# Reading the interface of a neck protein minibinder

The surface this binder covers on its target, a neck protein, combines largely hydrophobic helices with the exposed edge of a β-strand. The binder is an 85-residue miniprotein built from strands and helices.

Target sequence: MANDVVSFRNSINAWIDGVTEGVELIVEGTLTKAANDIVKLSPVDTGRFRGNWQATGNSPASQSLNNYDPDGNETRNSLRRQIYALARDNNTNVIYITNRLDYAQGLEFGSSNQAPSGVLGVVQKRLGRYFAEAVQEAKRAL

Starting binder: MSIKFTYPGFEAEIVGDNQIEQLQAFKNKGDLSEEERELMAAFYYLILYGDDSTIEKFRKELSKESFEELKKSYEQYKKFLKEDD

Co-folded model of the target and the binder:
């Protein structure tokens, strides 16, 4: 099945069946790579901003956390577990990675209206790379 | 202007409002039409199992519009394979 896209009267159902796990791995891998960099590139200070990244399905997180994670390890692990589950949840159509803290007391996200100055601007530029890497990893896991 | 990242069945972008910016990733598995599901399946089959020579095999299996979108998405994907190295 995995190598037989040319079963000479291809069925759409065979294509769909053949890619389901791969799609889950690619979504998971892409978003986990983004989440890791989001946390890594977050300002450290007390660790509160860095520790306030949350992954949710279908709606962004509604509240901030009373959480301090200066090295970011616990936050990255939590995001990874959340993304793993959300990528496989058939009821989840949209995955949000959200920080509810106002970072811009004295500094704005993207310090001006110019696009690339925030954590999310950097990650946005890297999304193509995360996706390609996630595809290569999925190919090895399948 | 935000850089939008769009493939069949997957889209990610930065979305901001008066609060903190957020990353959205649209899976769209539950809302896809049959034609959109076919395109998604073909695209992921192509990038997981195929190569440059495989794409023409999908021409007869997809609508003209879907096949053109498959080609665009595949070329976009290939750019990131080169661009990041």
């Amino acid at each position: 099945m995995a190598n037989d896209v040319v079963s000479f009267r291809n069925s759409i159902n065979a294509w769909i069946d053949g890619v389901t796990e791969g799609v889950e791995l690619i979504v998971e891998g892409t978003l986990t790579k983004a989440a890791n960099d989001i946390v890594k590139l977050s300002p450290v200070d007390t660790g509160r901003f860095r520790g306030n990244w949350q992954a949710t399905g279908n709606s962004p997180a509604s509240q901030s956390l009373n959480n301090y994670d200066p090295d970011g390890n616990e936050t990255r692990n939590s995001l990874r577990r959340q993304i793993y589950a959300l990528a496989r949840d058939n009821n989840t159509n949209v995955i949000y990675i959200t920080n509810r803290l106002d970072y811009a007391q004295g500094l704005e996200f993207g310090s001006s209206n110019q696009a690339p100055s925030g954590v999310l601007g950097v990650v946005q530029k890297r999304l193509g790379r995360y996706f390609a890497e996630a595809v290569q990893e999925a190919k090895r896991a399948l | 202007m935000s850089i939008k990242f769009t493939y069949p069945g997957f889209e990610a972008e930065i979305v901001g409002d008066n609060q903190i910016e957020q990353l959205q990733a649209f899976k769209n598995k539950g809302d896809l039409s049959e034609e959109e599901r076919e395109l998604m399946a073909a695209f992921y089959y192509l990038i997981l199992y195929g190569d440059d020579s495989t794409i023409e095999k999908f021409r007869k299996e997809l609508s003209k519009e879907s096949f053109e979108e498959l080609k665009k998405s595949y070329e976009q994907y290939k750019k990131f394979l080169k661009e990041d190295d």

Every structure and binding verdict here comes from computation, with no experiment behind it. Each variant makes changes to the best binder so far, called the reference, and is compared with it. The starting binder is the first reference.

## 1. F10K, A41S, L81F

Binder F10 rests against target V27, T30 and F131, A41 against target W15 and I16, and L81 grazes target A132 and Q136. The modelled interface deteriorates sharply.

The binder shifts, with K10 hydrogen-bonding to the target's D89 backbone, S41 keeping only I16, and F81 meeting Q136. Putting a charge on a hydrophobic patch is a plausible cause.

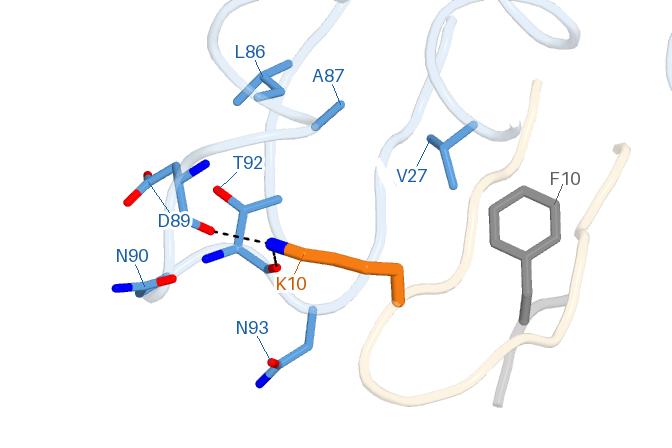
F10K near target V27, A87 and D89, with the old side chain gray (overlaid on the new pose), the new one orange and target residues blue. In every panel, a dashed line is a polar contact in that particular model; the text follows the consensus of the predictions, so the two can differ.

## 2. Y45R, L48F

Binder Y45 covers target V5, W15 and V19, while L48 touches target G22, I26 and L142. Predicted binding is weaker.

In a shifted pose, R45 retains only W15, and F48 moves toward target V135, A138 and K139. The ring may be too bulky for leucine's place.

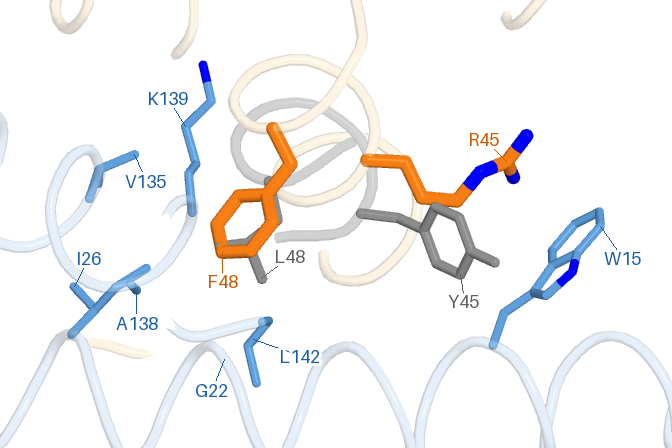
L48F and Y45R with target W15, G22, I26 and V135.

## 3. M1K, F5L, Q19Y, Y77L

Binder M1 and Q19 make only glancing contacts. F5 touches target L127, G128 and F131, while Y77 contacts target F131, A132 and V135 and hydrogen-bonds to Q136. This is a much poorer predicted binder.

The pose moves: L5 lands on target I97 and L120, Y19 on F131, and L77 keeps only F131. Losing tyrosine's reach and hydrogen bond may contribute.

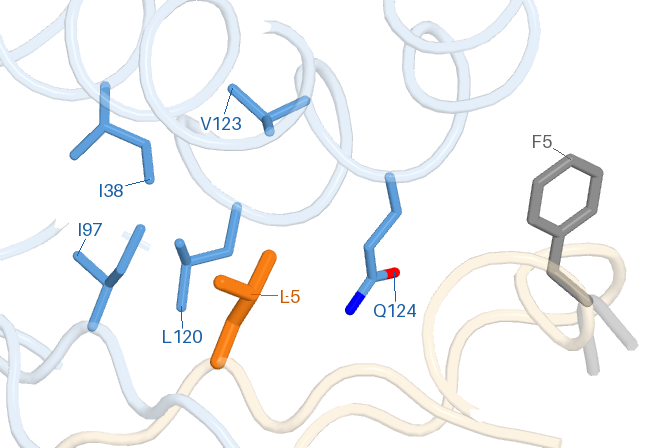
F5L near target I97 and L120, with the old binder overlaid on the new pose.

## 4. K29H, K57F, F58I, D84Y

Binder K29 brushes target V23, E24 and A87, K57 has no lasting contact, F58 touches target W15, and D84 target R129. The set is predicted to destabilize the complex.

F57 reaches target V5 and R9, I58 adds F8, and Y84 adds G128. But the binder shifts and loses contacts with target V27, L127 and F131, which may outweigh those gains.

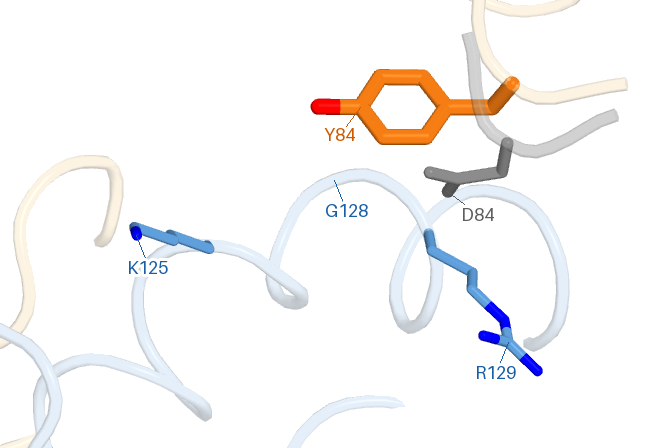
D84Y beside target G128 and R129.

## 5. F5H, Y49L

Binder F5 lies on target L127, G128 and F131, and Y49 touches target L142 and hydrogen-bonds to the G18 backbone. Predicted binding is essentially unchanged, so the reference stays.

H5 disengages and binder F10 loses its contacts, while binder I20 and L23 find target V27. L49 still meets G18 and L142. The shifted pose seems to trade one set of hydrophobic contacts for another.

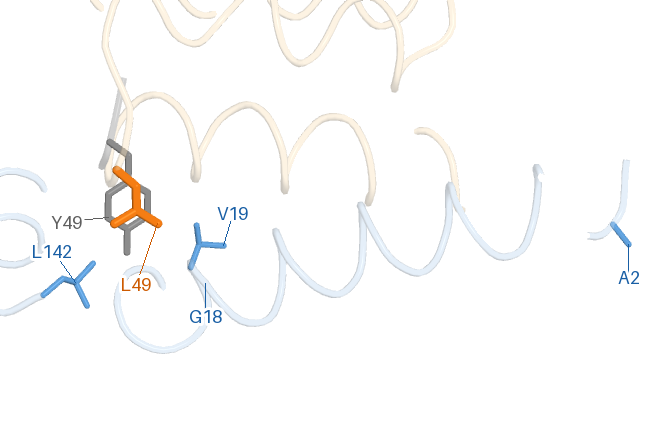
Y49L near target G18 and L142.

## 6. E21Y, Y77N

Binder E21 touches target L120, and Y77 spans the target helix from F131 to Q136. The modelled interface deteriorates.

Y21 gains target F49, W53 and F109, but N77 makes no lasting contact, and binder F80 and D84 let go too. Asparagine is probably too short and polar to replace that ring.

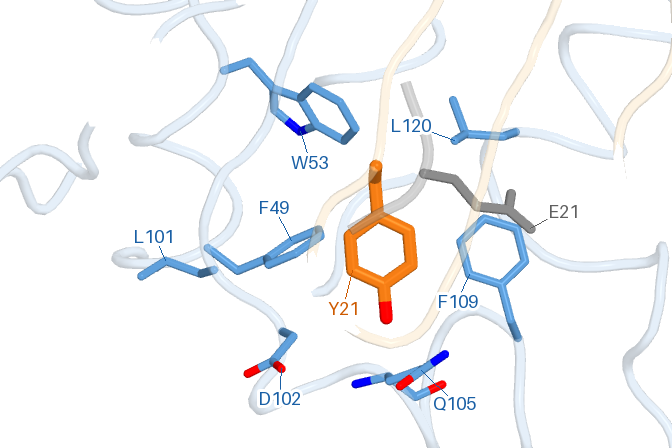
E21Y among target F49, W53, F109 and L120.

## 7. F10W, E61T

Binder F10 sits on target V27, T30 and F131, and E61 on target W15. Predicted binding is far weaker.

The binder repositions, putting W10 by target Q105 and F109, and T61 by F8, I12 and W15. Tryptophan may be too large for the original site, so hydrophobicity alone seems insufficient there.

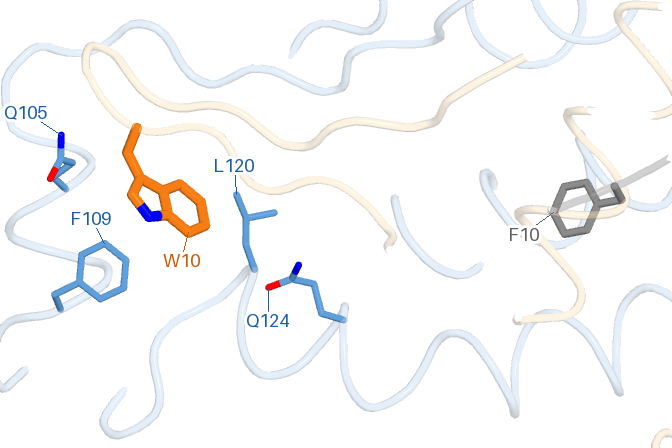
F10W near target Q105 and F109, with the old binder overlaid on the new pose.

## 8. A42I, F43L, I47L

Binder A42 skims target W15, F43 skims target F131, and I47 nestles against target F131 and V135. Together the changes are predicted to be very harmful.

The binder adopts a different pose, with I42 and L43 disengaged and L47 just reaching target V135 and K139. Even conservative swaps may upset a helix's fit, though the contacts identify no culprit.

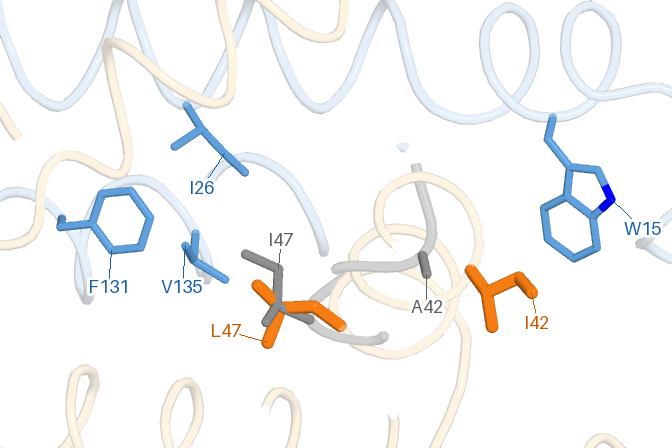
I47L and A42I with target W15, F131 and V135.

## 9. K29R, F80Y

Binder K29 lightly touches target V23, E24 and A87, and F80 lies over target G128. The modelled interface improves, and this variant becomes the reference.

R29 forms a salt bridge with target E24 and a hydrogen bond to N90, while Y80 keeps G128. Arginine's broad, hydrogen-donating tip is the likelier explanation, though it is not tested alone.

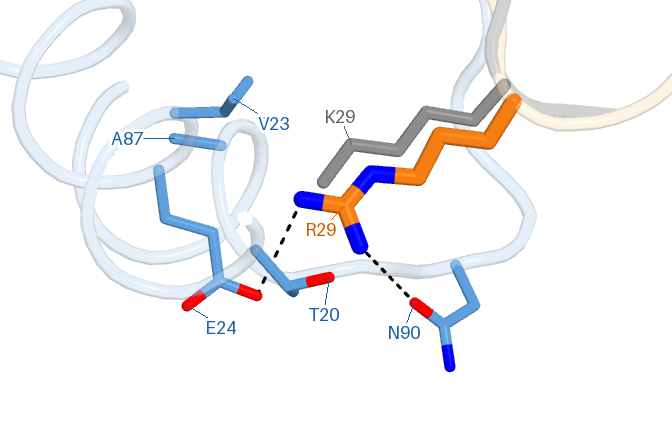
K29R near target E24 and N90.

## 10. L23I, Q24L, N28I, Y49I

Binder L23 and N28 pair with the backbones of target I97 and N93, respectively. Q24 touches target Y96, and Y49 hydrogen-bonds to the target's G18 backbone. Predicted binding is stronger, and all four changes join the reference.

The binder strand slips by one residue. L24 now pairs with target I97 and touches L120, while I23 covers P60, Y96 and T98. I28 adds target V27 and I95, and I49 meets W15. The new alignment plausibly buries hydrophobic side chains on both faces of the strand.

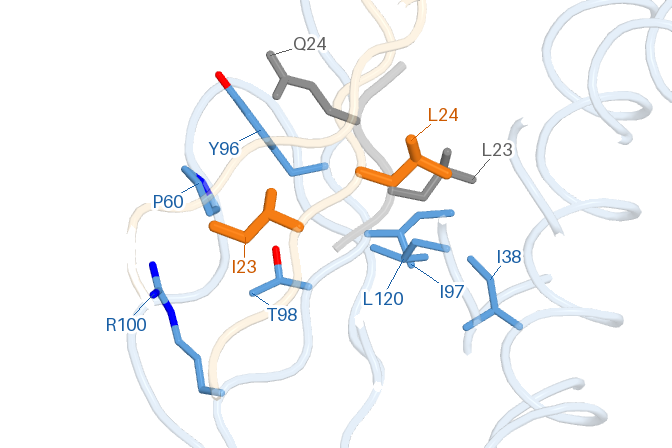
L23I and Q24L along target Y96, I97 and T98, with the old binder overlaid on the new pose.

## 11. I28Y, E34Y

Binder I28 fits against target V27 and I95 and pairs with the N93 backbone, while E34 has no lasting contact. The pair is predicted to destabilize the complex severely.

No reliable pose emerges. Tyrosine may overfill isoleucine's space, but that remains a guess.

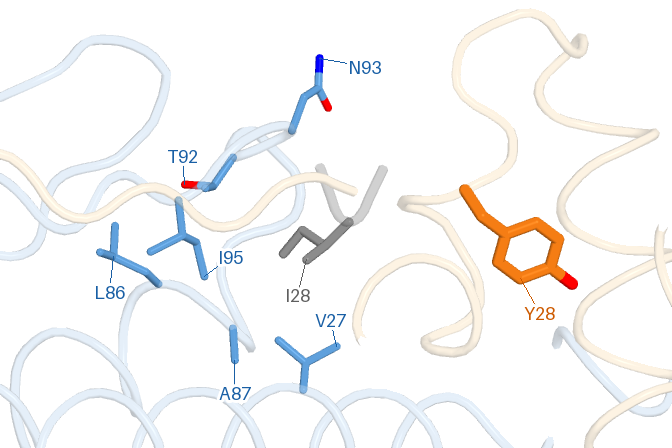
I28Y near target V27 and I95, with the variant overlaid on the earlier design's pose.

## 12. K27I, E38G, Y80S

Binder K27 touches target V94, E38 forms a salt bridge with target R9, and Y80 covers target G128. The result is a far poorer predicted binder.

Its placement is too uncertain to read contacts from. Glycine could loosen the binder's first helix, and serine gives up a flat ring over the target's glycine.

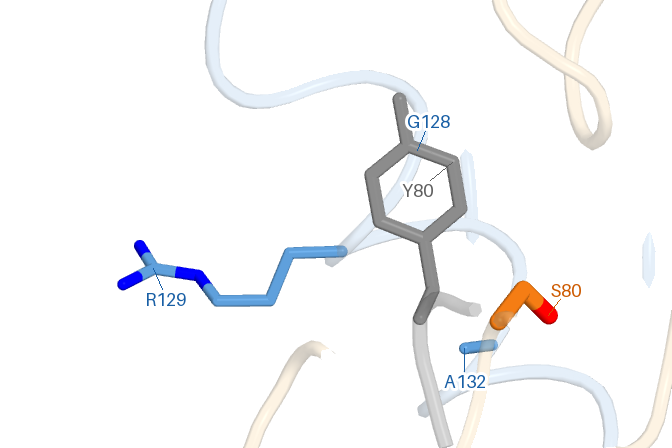
Y80S with target G128, R129 and A132.

## 13. F5S, Q22L, F26W, E38K

Binder F5 touches target L127 and G128, Q22 hydrogen-bonds to the target's N99 and S117 backbones, F26 sits among target L31, I97 and L127, and E38 pairs with target R9. Predicted binding weakens.

S5 disengages, L22 pairs with target I97, W26 moves to V23 and V27, and K38 touches F8 and I12. The strand appears to slip out of its favored alignment, perhaps because tryptophan is oversized.

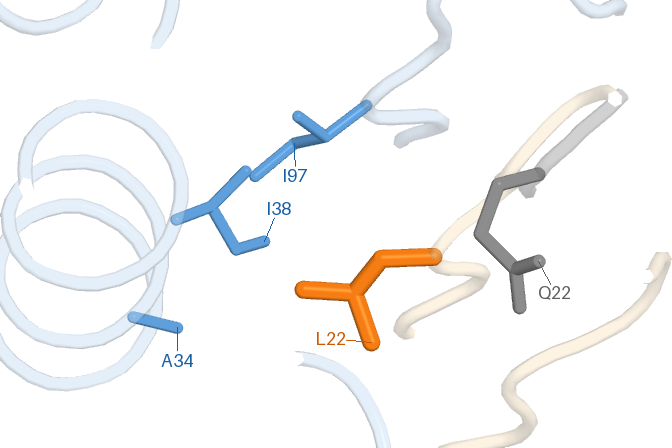
Q22L near target I38 and I97, with the old binder overlaid on the new pose.

## 14. F26A, I47M

Binder F26 occupies the patch of target L31, I97 and L127, and I47 contacts target F131 and V135. The modelled interface deteriorates badly.

The pose shifts and neither new residue holds a contact. Two hydrophobic anchors are probably lost at once.

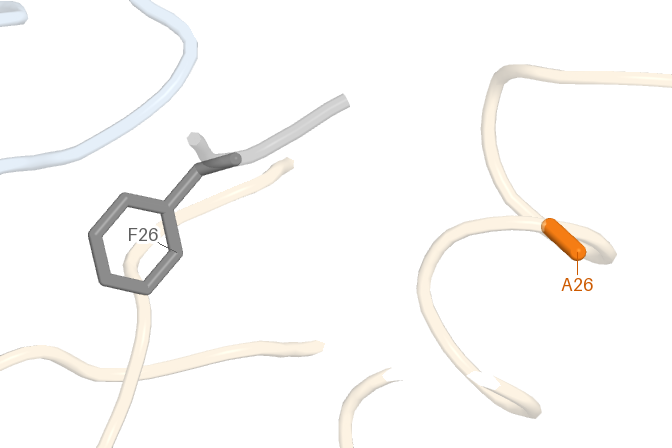
F26A with the old binder overlaid on the new pose and no target residue close enough to draw.

## 15. Y7L, I20D, E38L

Binder Y7 touches target F131, I20 lies against target D102, and E38 pairs with target R9. These changes are predicted to be helpful and are carried forward.

L7 keeps F131, D20 has no lasting contact, and L38 meets target I12, while binder E34 takes over the R9 salt bridge. The gain may come from adding hydrophobic contact while preserving a charge pair.

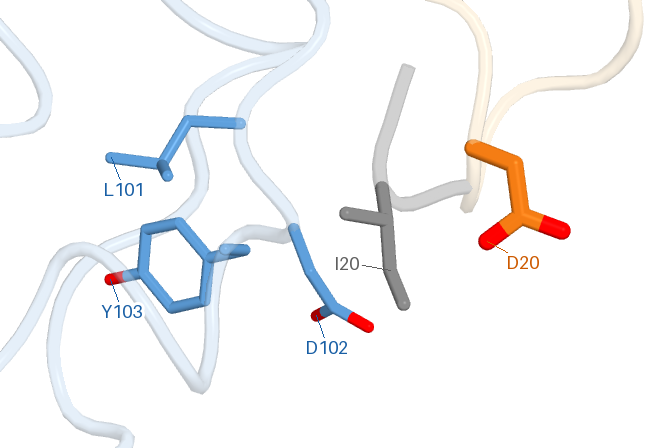
I20D near target L101, D102 and Y103.

## 16. E21N, F26V

Binder E21 grazes target L120, while F26 contacts target L31, I97 and L127 and pairs with the I95 backbone. The changes are predicted to be harmless, but the reference stays.

N21 remains peripheral. V26 keeps L31 and the backbone bond, and binder L24 picks up side-chain contact with target I97. Valine, which suits strands, seems sufficient with that help.

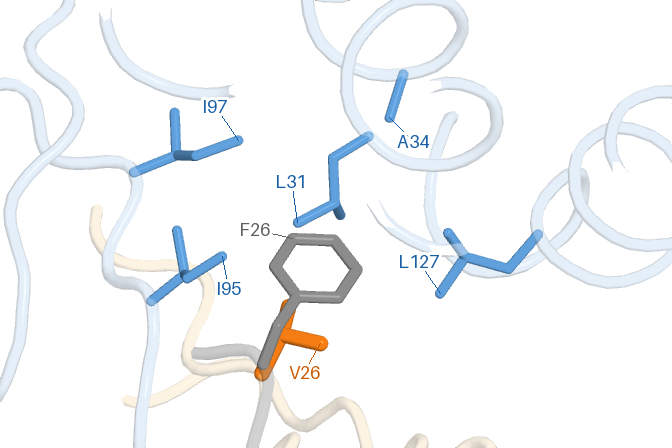
F26V with target L31, I95, I97 and L127.

## 17. L24Q, R29K

Binder L24 pairs with target I97 and touches L120. R29 now hydrogen-bonds to the backbones of target A87, D89, T92 and N93. Predicted binding is weaker.

Q24 keeps both partners, but K29 bonds only to A87. This suggests that arginine's hydrogen-bond network matters beyond its charge, although glutamine's polarity may also cost something.

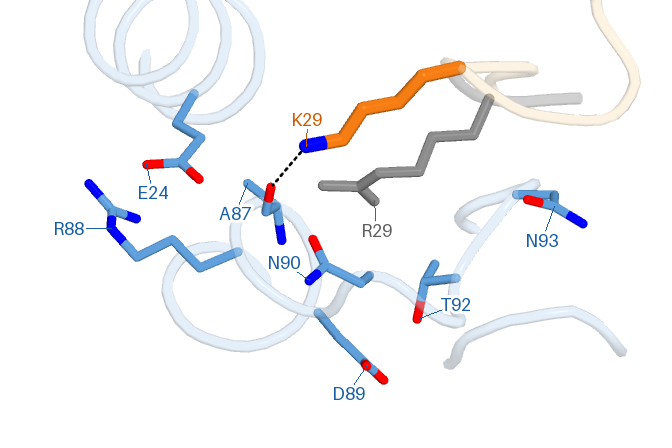
R29K beside target A87, D89, T92 and N93.

## What this target wants

The best design is variant 15, which includes the changes from variants 9 and 10. Its predicted binding is far stronger than the starting binder's, and its modelled interface is confident.

Final binder: MSIKFTLPGFEAEIVGDNQDEQILAFKIRGDLSEEERLLMAAFYYLILIGDDSTIEKFRKELSKESFEELKKSYEQYKKYLKEDD

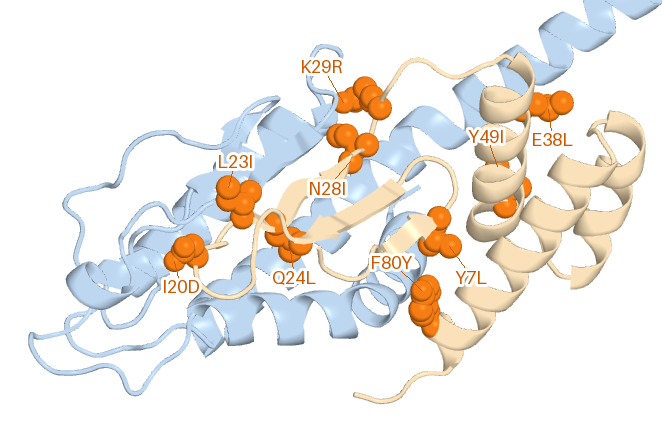
The final complex, with the target pale blue, the binder pale orange and side chains that differ from the start as orange spheres.

The predictions favor a binder strand paired with the target's backbone from N93 to N99, carrying hydrophobic side chains at binder positions 23, 24, 26 and 28. Phenylalanine or valine serves at 26. At binder position 29, arginine can tie into the target loop from A87 to N93.

Against the target's helices, they favor keeping binder F10 by target V27 and F131, binder I47 and L48 by target V135 and I26, and binder Y77 along target F131 to Q136. Binder L38 and E34 supply a hydrophobic partner for target I12 and an acid for R9.

Variants fare worse in the predictions with lysine or tryptophan at binder position 10, alanine or tryptophan at 26, tyrosine at 28, or smaller residues at 77. All these come alongside other changes, so each warning is an inference. Extra contacts at the rim do not appear to repay disturbing the central ones.